# Fitting a nanobody to a Roadblock/LC7 domain

How can a binder grip a surface where acidic side chains alternate with greasy ones? This site, on a Roadblock/LC7 domain-containing protein from unclassified Oscillospiraceae, poses that problem along a strand bordered by helices. Burying its hydrophobic groups is favorable, but polar groups stripped of water need new partners.

Target sequence: MSIRQFIEENNIAVFVRADLKTCEFEITEGSARLSSRDLLEQLILNGSVEGLKNSIKDQLMPRIWMQGRTKCFVCQPDENCLVALFLDSDLDLKELYLYAKRLDSLLAKVM

Starting nanobody sequence: QVQLQESGGGLVQAGGSLRLSCAASGNTSIIKTMGWYRQAPGKEREFVAAINRDGDPLYADSVKGRFTISRDNAKNTVYLQMNSLKPEDTAVYYCASISRRYWGQGTQVTVSS

Structure prediction before any mutation:
Amino acid sequence: MSIRQFIEENNIAVFVRADLKTCEFEITEGSARLSSRDLLEQLILNGSVEGLKNSIKDQLMPRIWMQGRTKCFVCQPDENCLVALFLDSDLDLKELYLYAKRLDSLLAKVM
Amino acid sequence: QVQLQESGGGLVQAGGSLRLSCAASGNTSIIKTMGWYRQAPGKEREFVAAINRDGDPLYADSVKGRFTISRDNAKNTVYLQMNSLKPEDTAVYYCASISRRYWGQGTQVTVSS
Repeated sequence: MSIRQFIEENNIAVFVRADLKTCEFEITEGSARLSSRDLLEQLILNGSVEGLKNSIKDQLMPRIWMQGRTKCFVCQPDENCLVALFLDSDLDLKELYLYAKRLDSLLAKVM
Repeated sequence: QVQLQESGGGLVQAGGSLRLSCAASGNTSIIKTMGWYRQAPGKEREFVAAINRDGDPLYADSVKGRFTISRDNAKNTVYLQMNSLKPEDTAVYYCASISRRYWGQGTQVTVSS
């Protein structure tokens, strides 16, 4: 399964890879829409790789950020890479966490 | 260790078009997604558009449908085609990596009504 295929099959609106060695982002937009761009702006477009890394320190993984319907799941598929997945979801918190863990597991097979 | 150089700014009437260029030099292999931010007088710098190495674009909602970002990997150059320009697009446009670790000096775009 390719990253493009992962994005479209799971309705990921924005897929962000953060390289922890170079501190650079790579961004891929999927075809799904986001109800709000605020998390993407806060965490990525106006944020930093270092800020993203610090935000997950001592957190349960995958880390979940929420603003309304928009969610961001931050995963760490290897020691030098973070992945942020931006999508809309109406799942309640328990179901949302199980969904995030499922995506984290699928991501590990793609990366 | 990466330098970014913008060009193509200028003065244009509302409804007109401009094309900005950003040439990257140095250790460009570390930059995966590159794009444009802009800053109007008295406002914070805002995201405009970005493109990854595969040519996948991302646009701010305020410019979607009017601006087109593209890249020439052989020249390490990213382009921003700006159509249907509005006075609200008046700003200094900065080429940047999306991490915002690398910036150009900026190029002025002024859209007269």

All structures here are computed, so read every effect on binding as a prediction. Numbering is sequential along each chain. Substitutions are always in the nanobody, and each mutant is compared with the template, the best design up to that point.

## D56N

Problem: D56, in CDR2, forms a salt bridge with target R4. What happens without its charge?

Solution: Predicted affinity increases, and this mutant becomes the template. N56 rests against target T28 and hydrogen-bonds to the E29 backbone, which may offset the lost bridge.

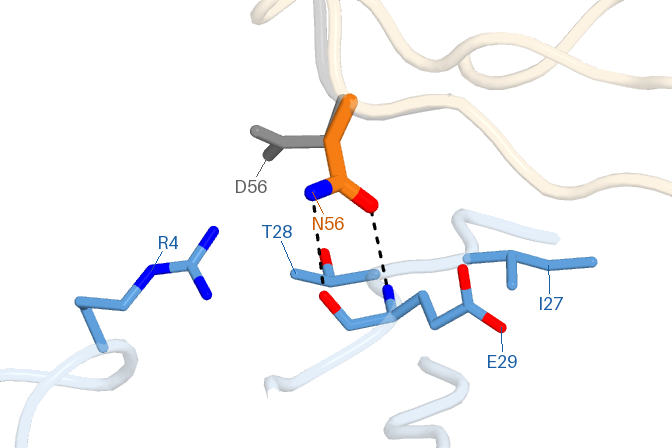
D56N near target R4, T28 and E29, with the old side chain gray, the new one orange and target residues blue. Each close-up shows one of several predicted models, with close polar atoms joined by dashes; the description keeps to bonds found in a majority of the models.

## I30S

Problem: I30, in CDR1, leans on target T22. How does a small polar residue compare?

Solution: The substitution is expected to hurt. S30 only grazes target T22 and E24, probably giving up useful packing.

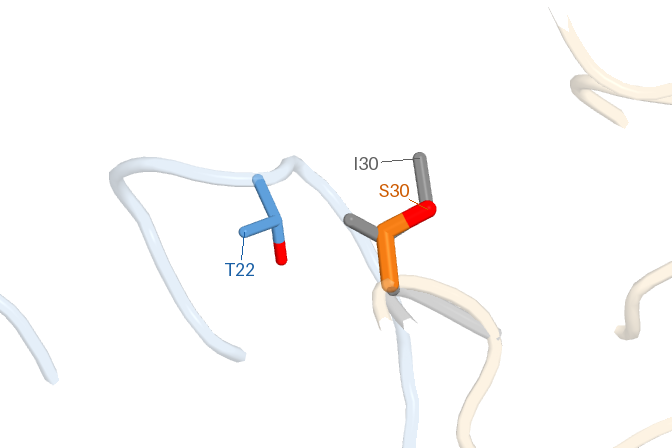
I30S beside target T22.

## I98L

Problem: I98, in CDR3, nestles against target F25 and I27. What does its isomer do?

Solution: The mutant is inferior by the score. L98 meets the same residues, so the contacts do not explain the decline.

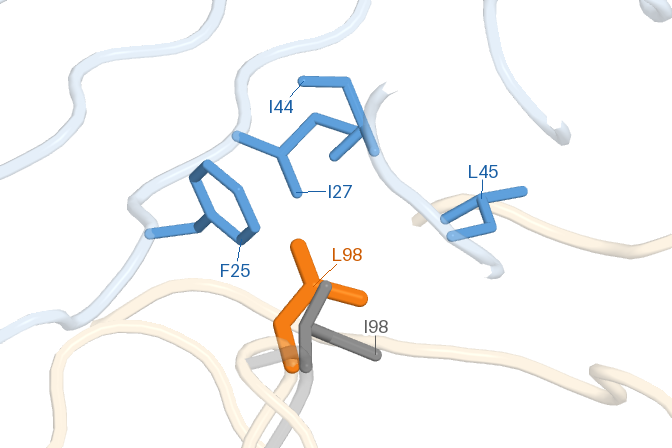
I98L near target F25 and I27.

## S99D

Problem: S99, in CDR3, touches and hydrogen-bonds to target E24. How does aspartate fare?

Solution: Predicted affinity decreases sharply, and no reliable complex emerges. Repulsion between neighboring carboxylates is a plausible cause.

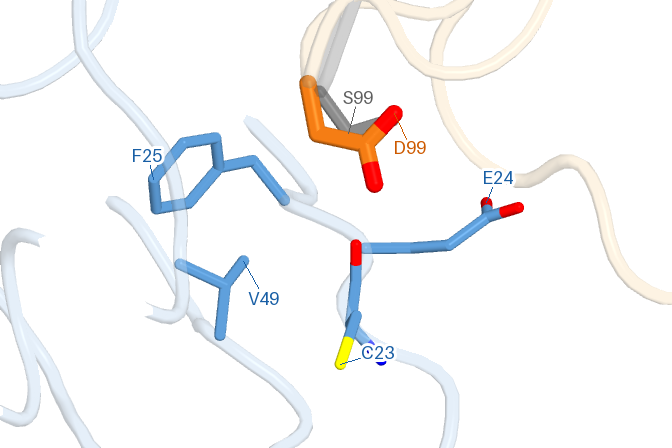
S99D near target E24 and F25.

## S97H

Problem: S97, in CDR3, brushes target E24. What follows from installing histidine?

Solution: This is predicted to be very harmful. The binder's placement becomes uncertain, perhaps because the ring lacks room.

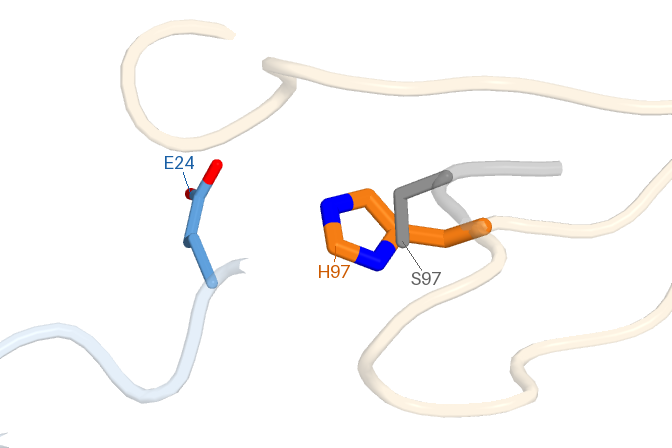
S97H beside target E24.

## S99P

Problem: Proline replaces S99, the hydrogen-bond partner of target E24. What is the effect?

Solution: It is predicted to diminish binding greatly. P99 touches target E24 and F25 but cannot donate the hydrogen bond. Binder K32 gains a salt bridge to target D19 and T33 a bond to the F25 backbone, while binder I30, L58 and I98 lose packing. Like S99D, this suggests that the serine's size and hydroxyl matter.

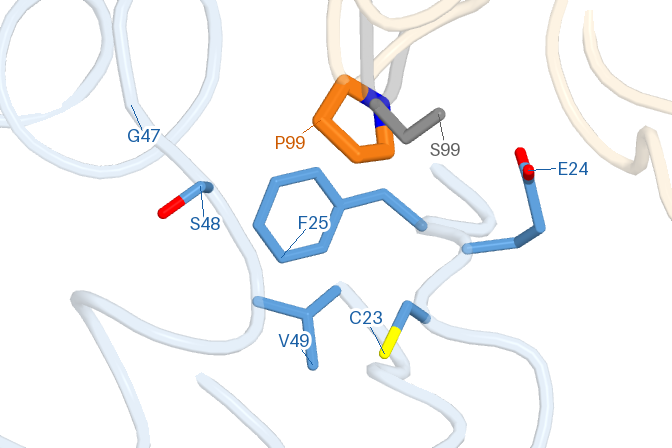
S99P near target E24 and F25.

## I30S, T33S and I98L

Problem: Binder I30 touches target T22, and I98 touches F25 and I27. T33, in CDR1, contacts target I27 and hydrogen-bonds to its backbone. What if all three change?

Solution: The combination is expected to help and becomes the template. S33 keeps the I27 bond and adds a backbone-to-backbone bond with target F25, while binder N52 and R53 engage target E26. S30 makes only glancing contact, and L98 retains isoleucine's partners. Since I30S and I98L each hurt alone, serine at 33 may let the binder settle closer, but T33S is never tested separately.

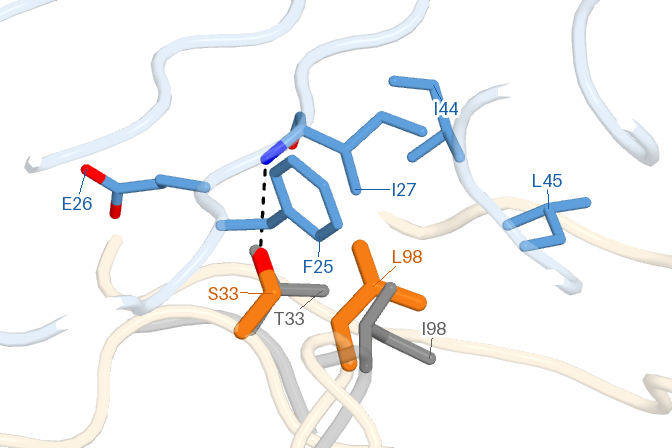
I98L and T33S near target F25, E26 and I27.

## S33R

Problem: S33 hydrogen-bonds to the backbone of target F25 and I27. How does arginine perform here?

Solution: Predicted affinity drops steeply, leaving no dependable pose. A long side chain probably cannot fit so close to the strand.

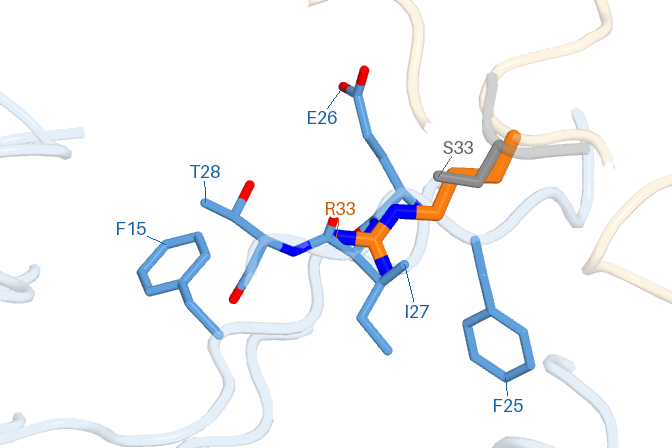
S33R, laid onto the earlier design's pose, near target F25, E26 and I27.

## K32R

Problem: K32, in CDR1, lies against target F25 and E26. Does the type of cation matter?

Solution: The substitution is predicted to be harmless but no real gain, so the template stays. R32 forms a salt bridge with target E26, while binder R53 loses its bridge and backbone bond to that residue. The changes may cancel.

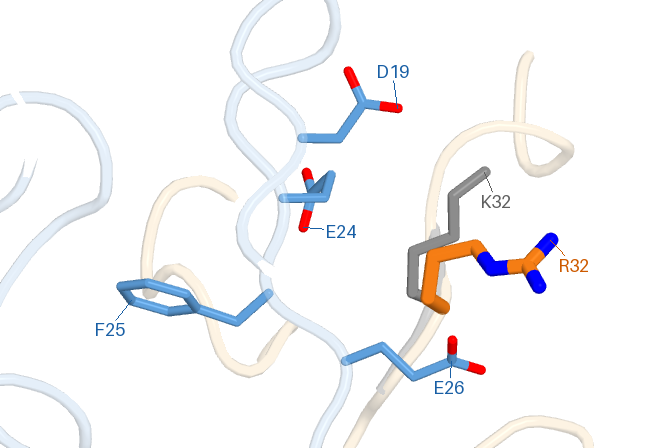
K32R near target F25 and E26.

## S30R, K32Y and N52W

Problem: S30 skims target T22 and E24, and K32 contacts F25 and E26. N52, in CDR2, touches target E26 and hydrogen-bonds to T28 and the I27 backbone. What do larger residues do?

Solution: The mutant is far inferior by the score, with no trustworthy arrangement. Crowding or lost hydrogen bonds could be responsible, though no substitution can be singled out.

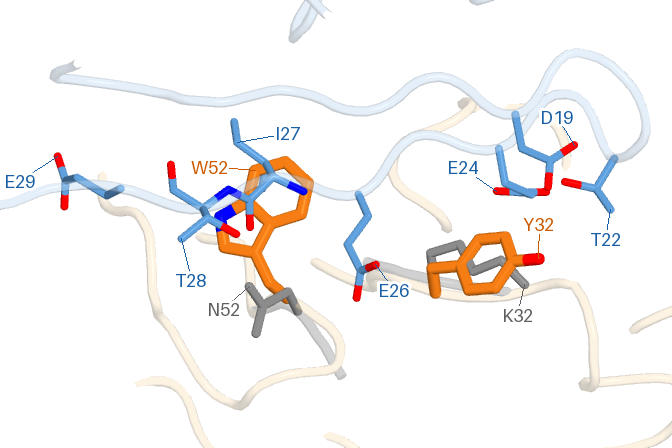
N52W and K32Y, laid onto the earlier design's pose, near target E26, I27 and T28.

## R101S

Problem: R101, in CDR3, rests on target C23. What does shortening it do?

Solution: It is predicted to diminish binding. S101 hardly reaches target C23 or E24, suggesting that arginine's length, and perhaps its charge, suits this acidic area.

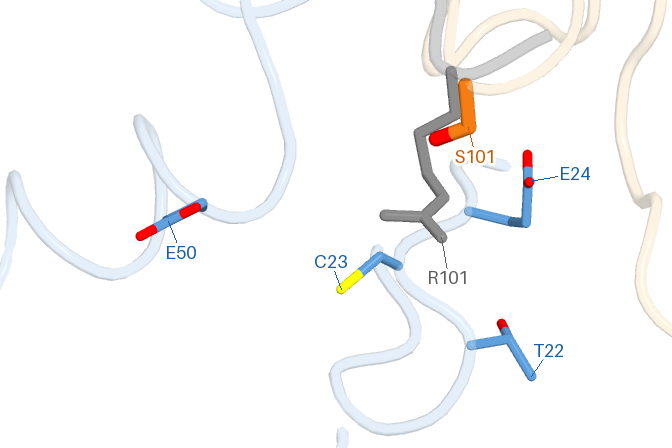
R101S near target C23 and E24.

## S30D, R101Y and Y102L

Problem: S30 grazes target T22 and E24, R101 contacts C23, and Y102, in CDR3, brushes E24. How does this combination fare?

Solution: It is expected to hurt severely, and the pose is unresolved. Adding an acid and removing a cation near target E24 may be unfavorable, but the effects cannot be separated.

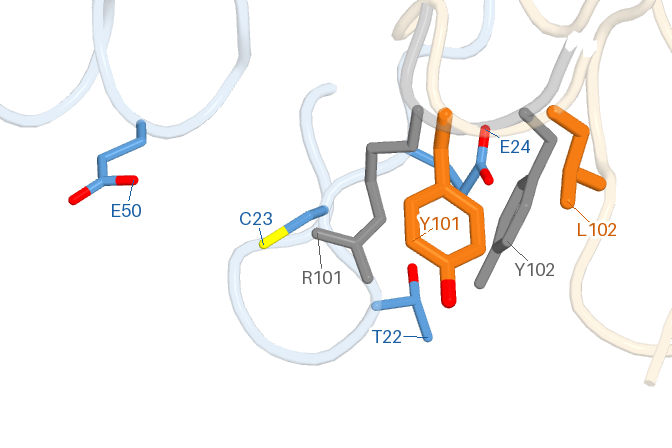
R101Y and Y102L near target C23 and E24.

## L58A

Problem: L58, in CDR2, contacts target I27, E29 and L45. What happens with only a methyl group?

Solution: Predicted affinity decreases. A58 still meets target I27 and E29 but misses L45, and binder R53 loses its backbone bond to target E26. Leucine probably helps by spanning strand and helix.

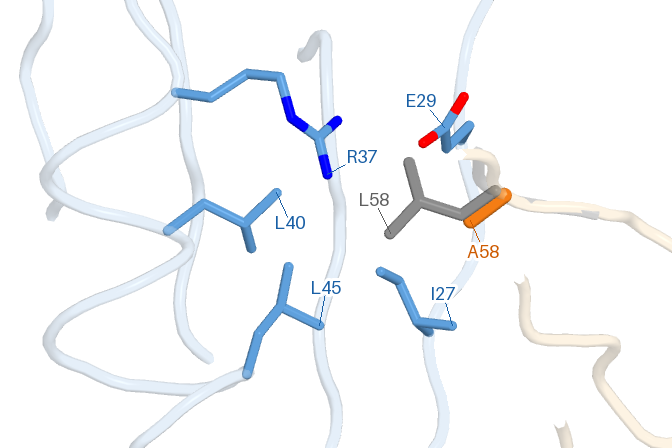
L58A near target I27, E29 and L45.

## N56D

Problem: N56 touches target T28 and bonds to the E29 backbone. What does restoring aspartate do?

Solution: Predicted affinity is essentially unchanged, and the template keeps N56. The salt bridge to target R4 returns, while binder L58 loses contact with target L45. Asparagine's earlier advantage appears to depend on its surroundings.

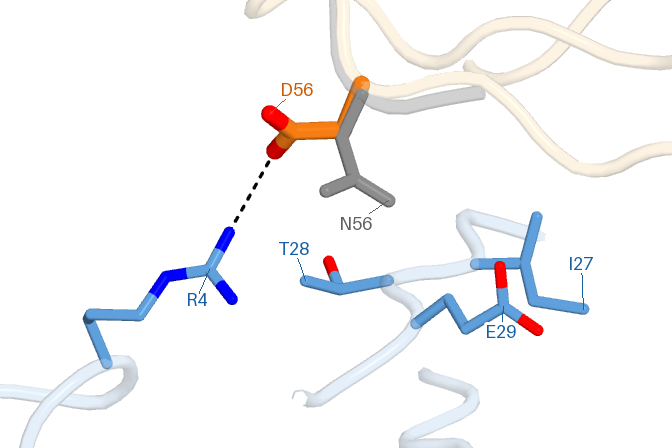
N56D near target R4, T28 and E29.

## R53K

Problem: R53, in CDR2, holds target E26 through a salt bridge and its own backbone. How does lysine compare?

Solution: The two are about level by the score, and R53 stays. K53 scarcely meets target E26, and binder D54 now lies near that like charge. The contacts do not explain why this costs so little.

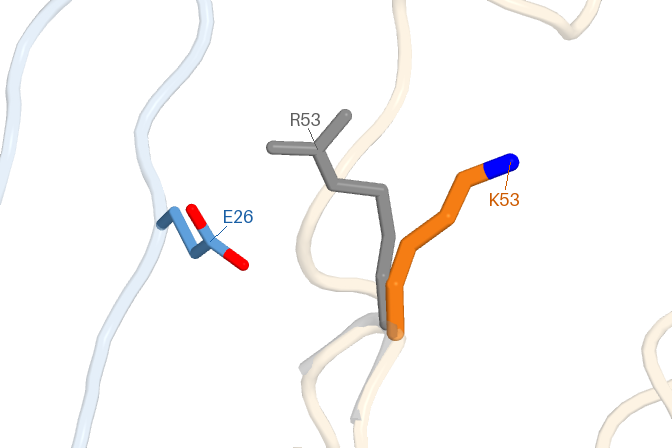
R53K beside target E26.

## I31L

Problem: I31, in CDR1, only skims target E24. What is the effect of moving its branch point?

Solution: The substitution is predicted to boost binding and joins the template. L31 has no lasting target contact, but binder K32 now touches target E24, and S33 bonds to E26 through both backbone and side chain. The benefit is probably indirect, through the loop's shape.

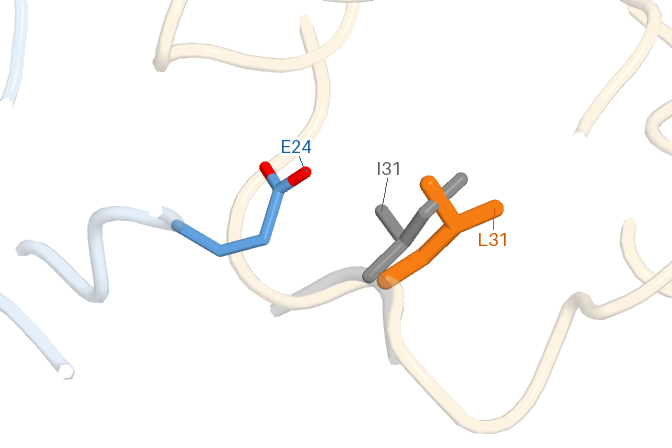
I31L near target E24.

## L98F

Problem: L98 sits against target F25 and I27. How does an aromatic ring fare?

Solution: It is predicted to be very harmful, and the complex cannot be modeled with confidence. This hydrophobic spot may be too tight for phenylalanine.

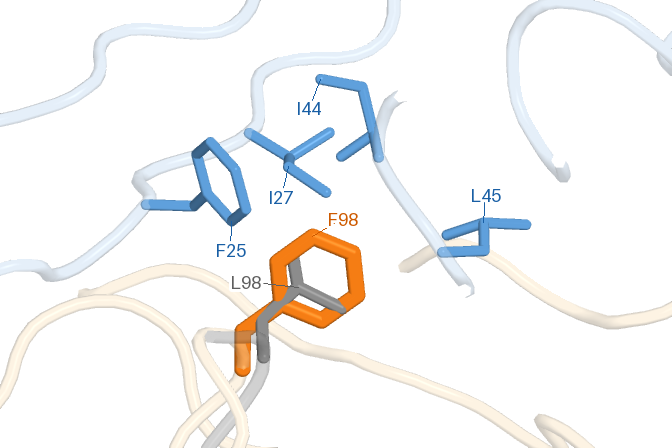
L98F near target F25, I27 and L45.

## P57V, L58I and R101N

Problem: P57, in CDR2, grazes target E29, and L58 contacts I27, E29 and L45. R101 now touches target C23, bonds to the T22 backbone and forms a salt bridge with E24. What follows from replacing them?

Solution: Predicted affinity falls heavily, with no credible placement. Losing arginine would fit the R101S result, but the CDR2 substitutions may also contribute.

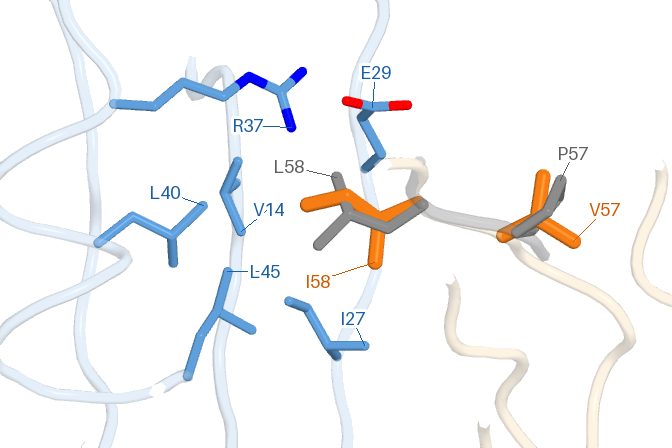
L58I and P57V near target I27, E29 and L45.

## K32F, S99R and R101Y

Problem: K32 lies along target E24, F25 and E26. S99 hydrogen-bonds to target E24, and R101 engages T22, C23 and E24. How does this mutant compare?

Solution: It is far inferior by the score and finds no convincing pose. Several partners of target E24 change at once, so the cause remains open.

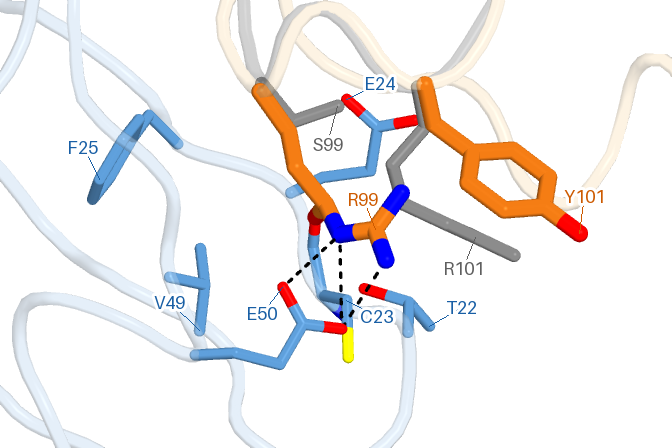
S99R and R101Y near target T22, C23 and E24.

## What the target wants

The best design carries I30S, I31L, T33S, D56N and I98L. It is far superior to the start by the score, and its modeled interface is confident.

Final sequence: QVQLQESGGGLVQAGGSLRLSCAASGNTSSLKSMGWYRQAPGKEREFVAAINRDGNPLYADSVKGRFTISRDNAKNTVYLQMNSLKPEDTAVYYCASLSRRYWGQGTQVTVSS

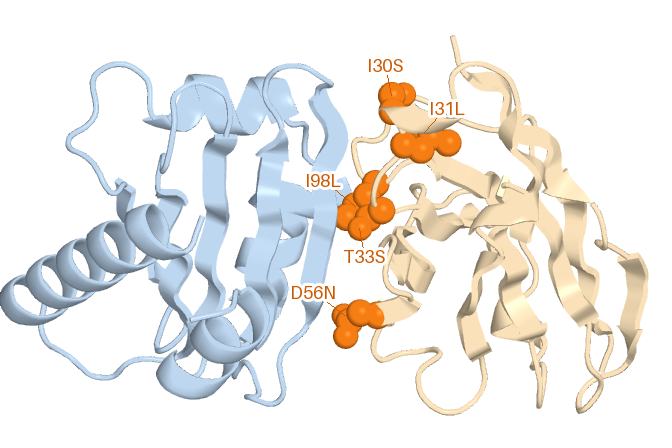
The final complex, with the target pale blue, the binder pale orange and side chains that differ from the start as orange spheres.

The predictions favor close hydrogen bonding along the target strand from E24 to E29, supplied by small polar binder residues: S33, S99 and N52. Long cations at binder 32, 53 and 101 flank the glutamates. Lysine and arginine perform similarly at 32 and 53, as do asparagine and aspartate at 56 in the later comparison. Leucine at 31 seems to support this arrangement indirectly.

Medium-sized aliphatic residues suit the hydrophobic patch, with binder L98 against target F25 and I27, and L58 reaching L45. Binder framework residues Y37 and F47 also meet target L45, and R100 bonds to the backbone of target N46 and G47, although these positions are untested.

The predictions argue against bulk at binder 33, 97 and 98, aspartate or proline at 99, and truncation at 58 or 101. They also favor judging substitutions in context, since two that hurt alone belong to the best design.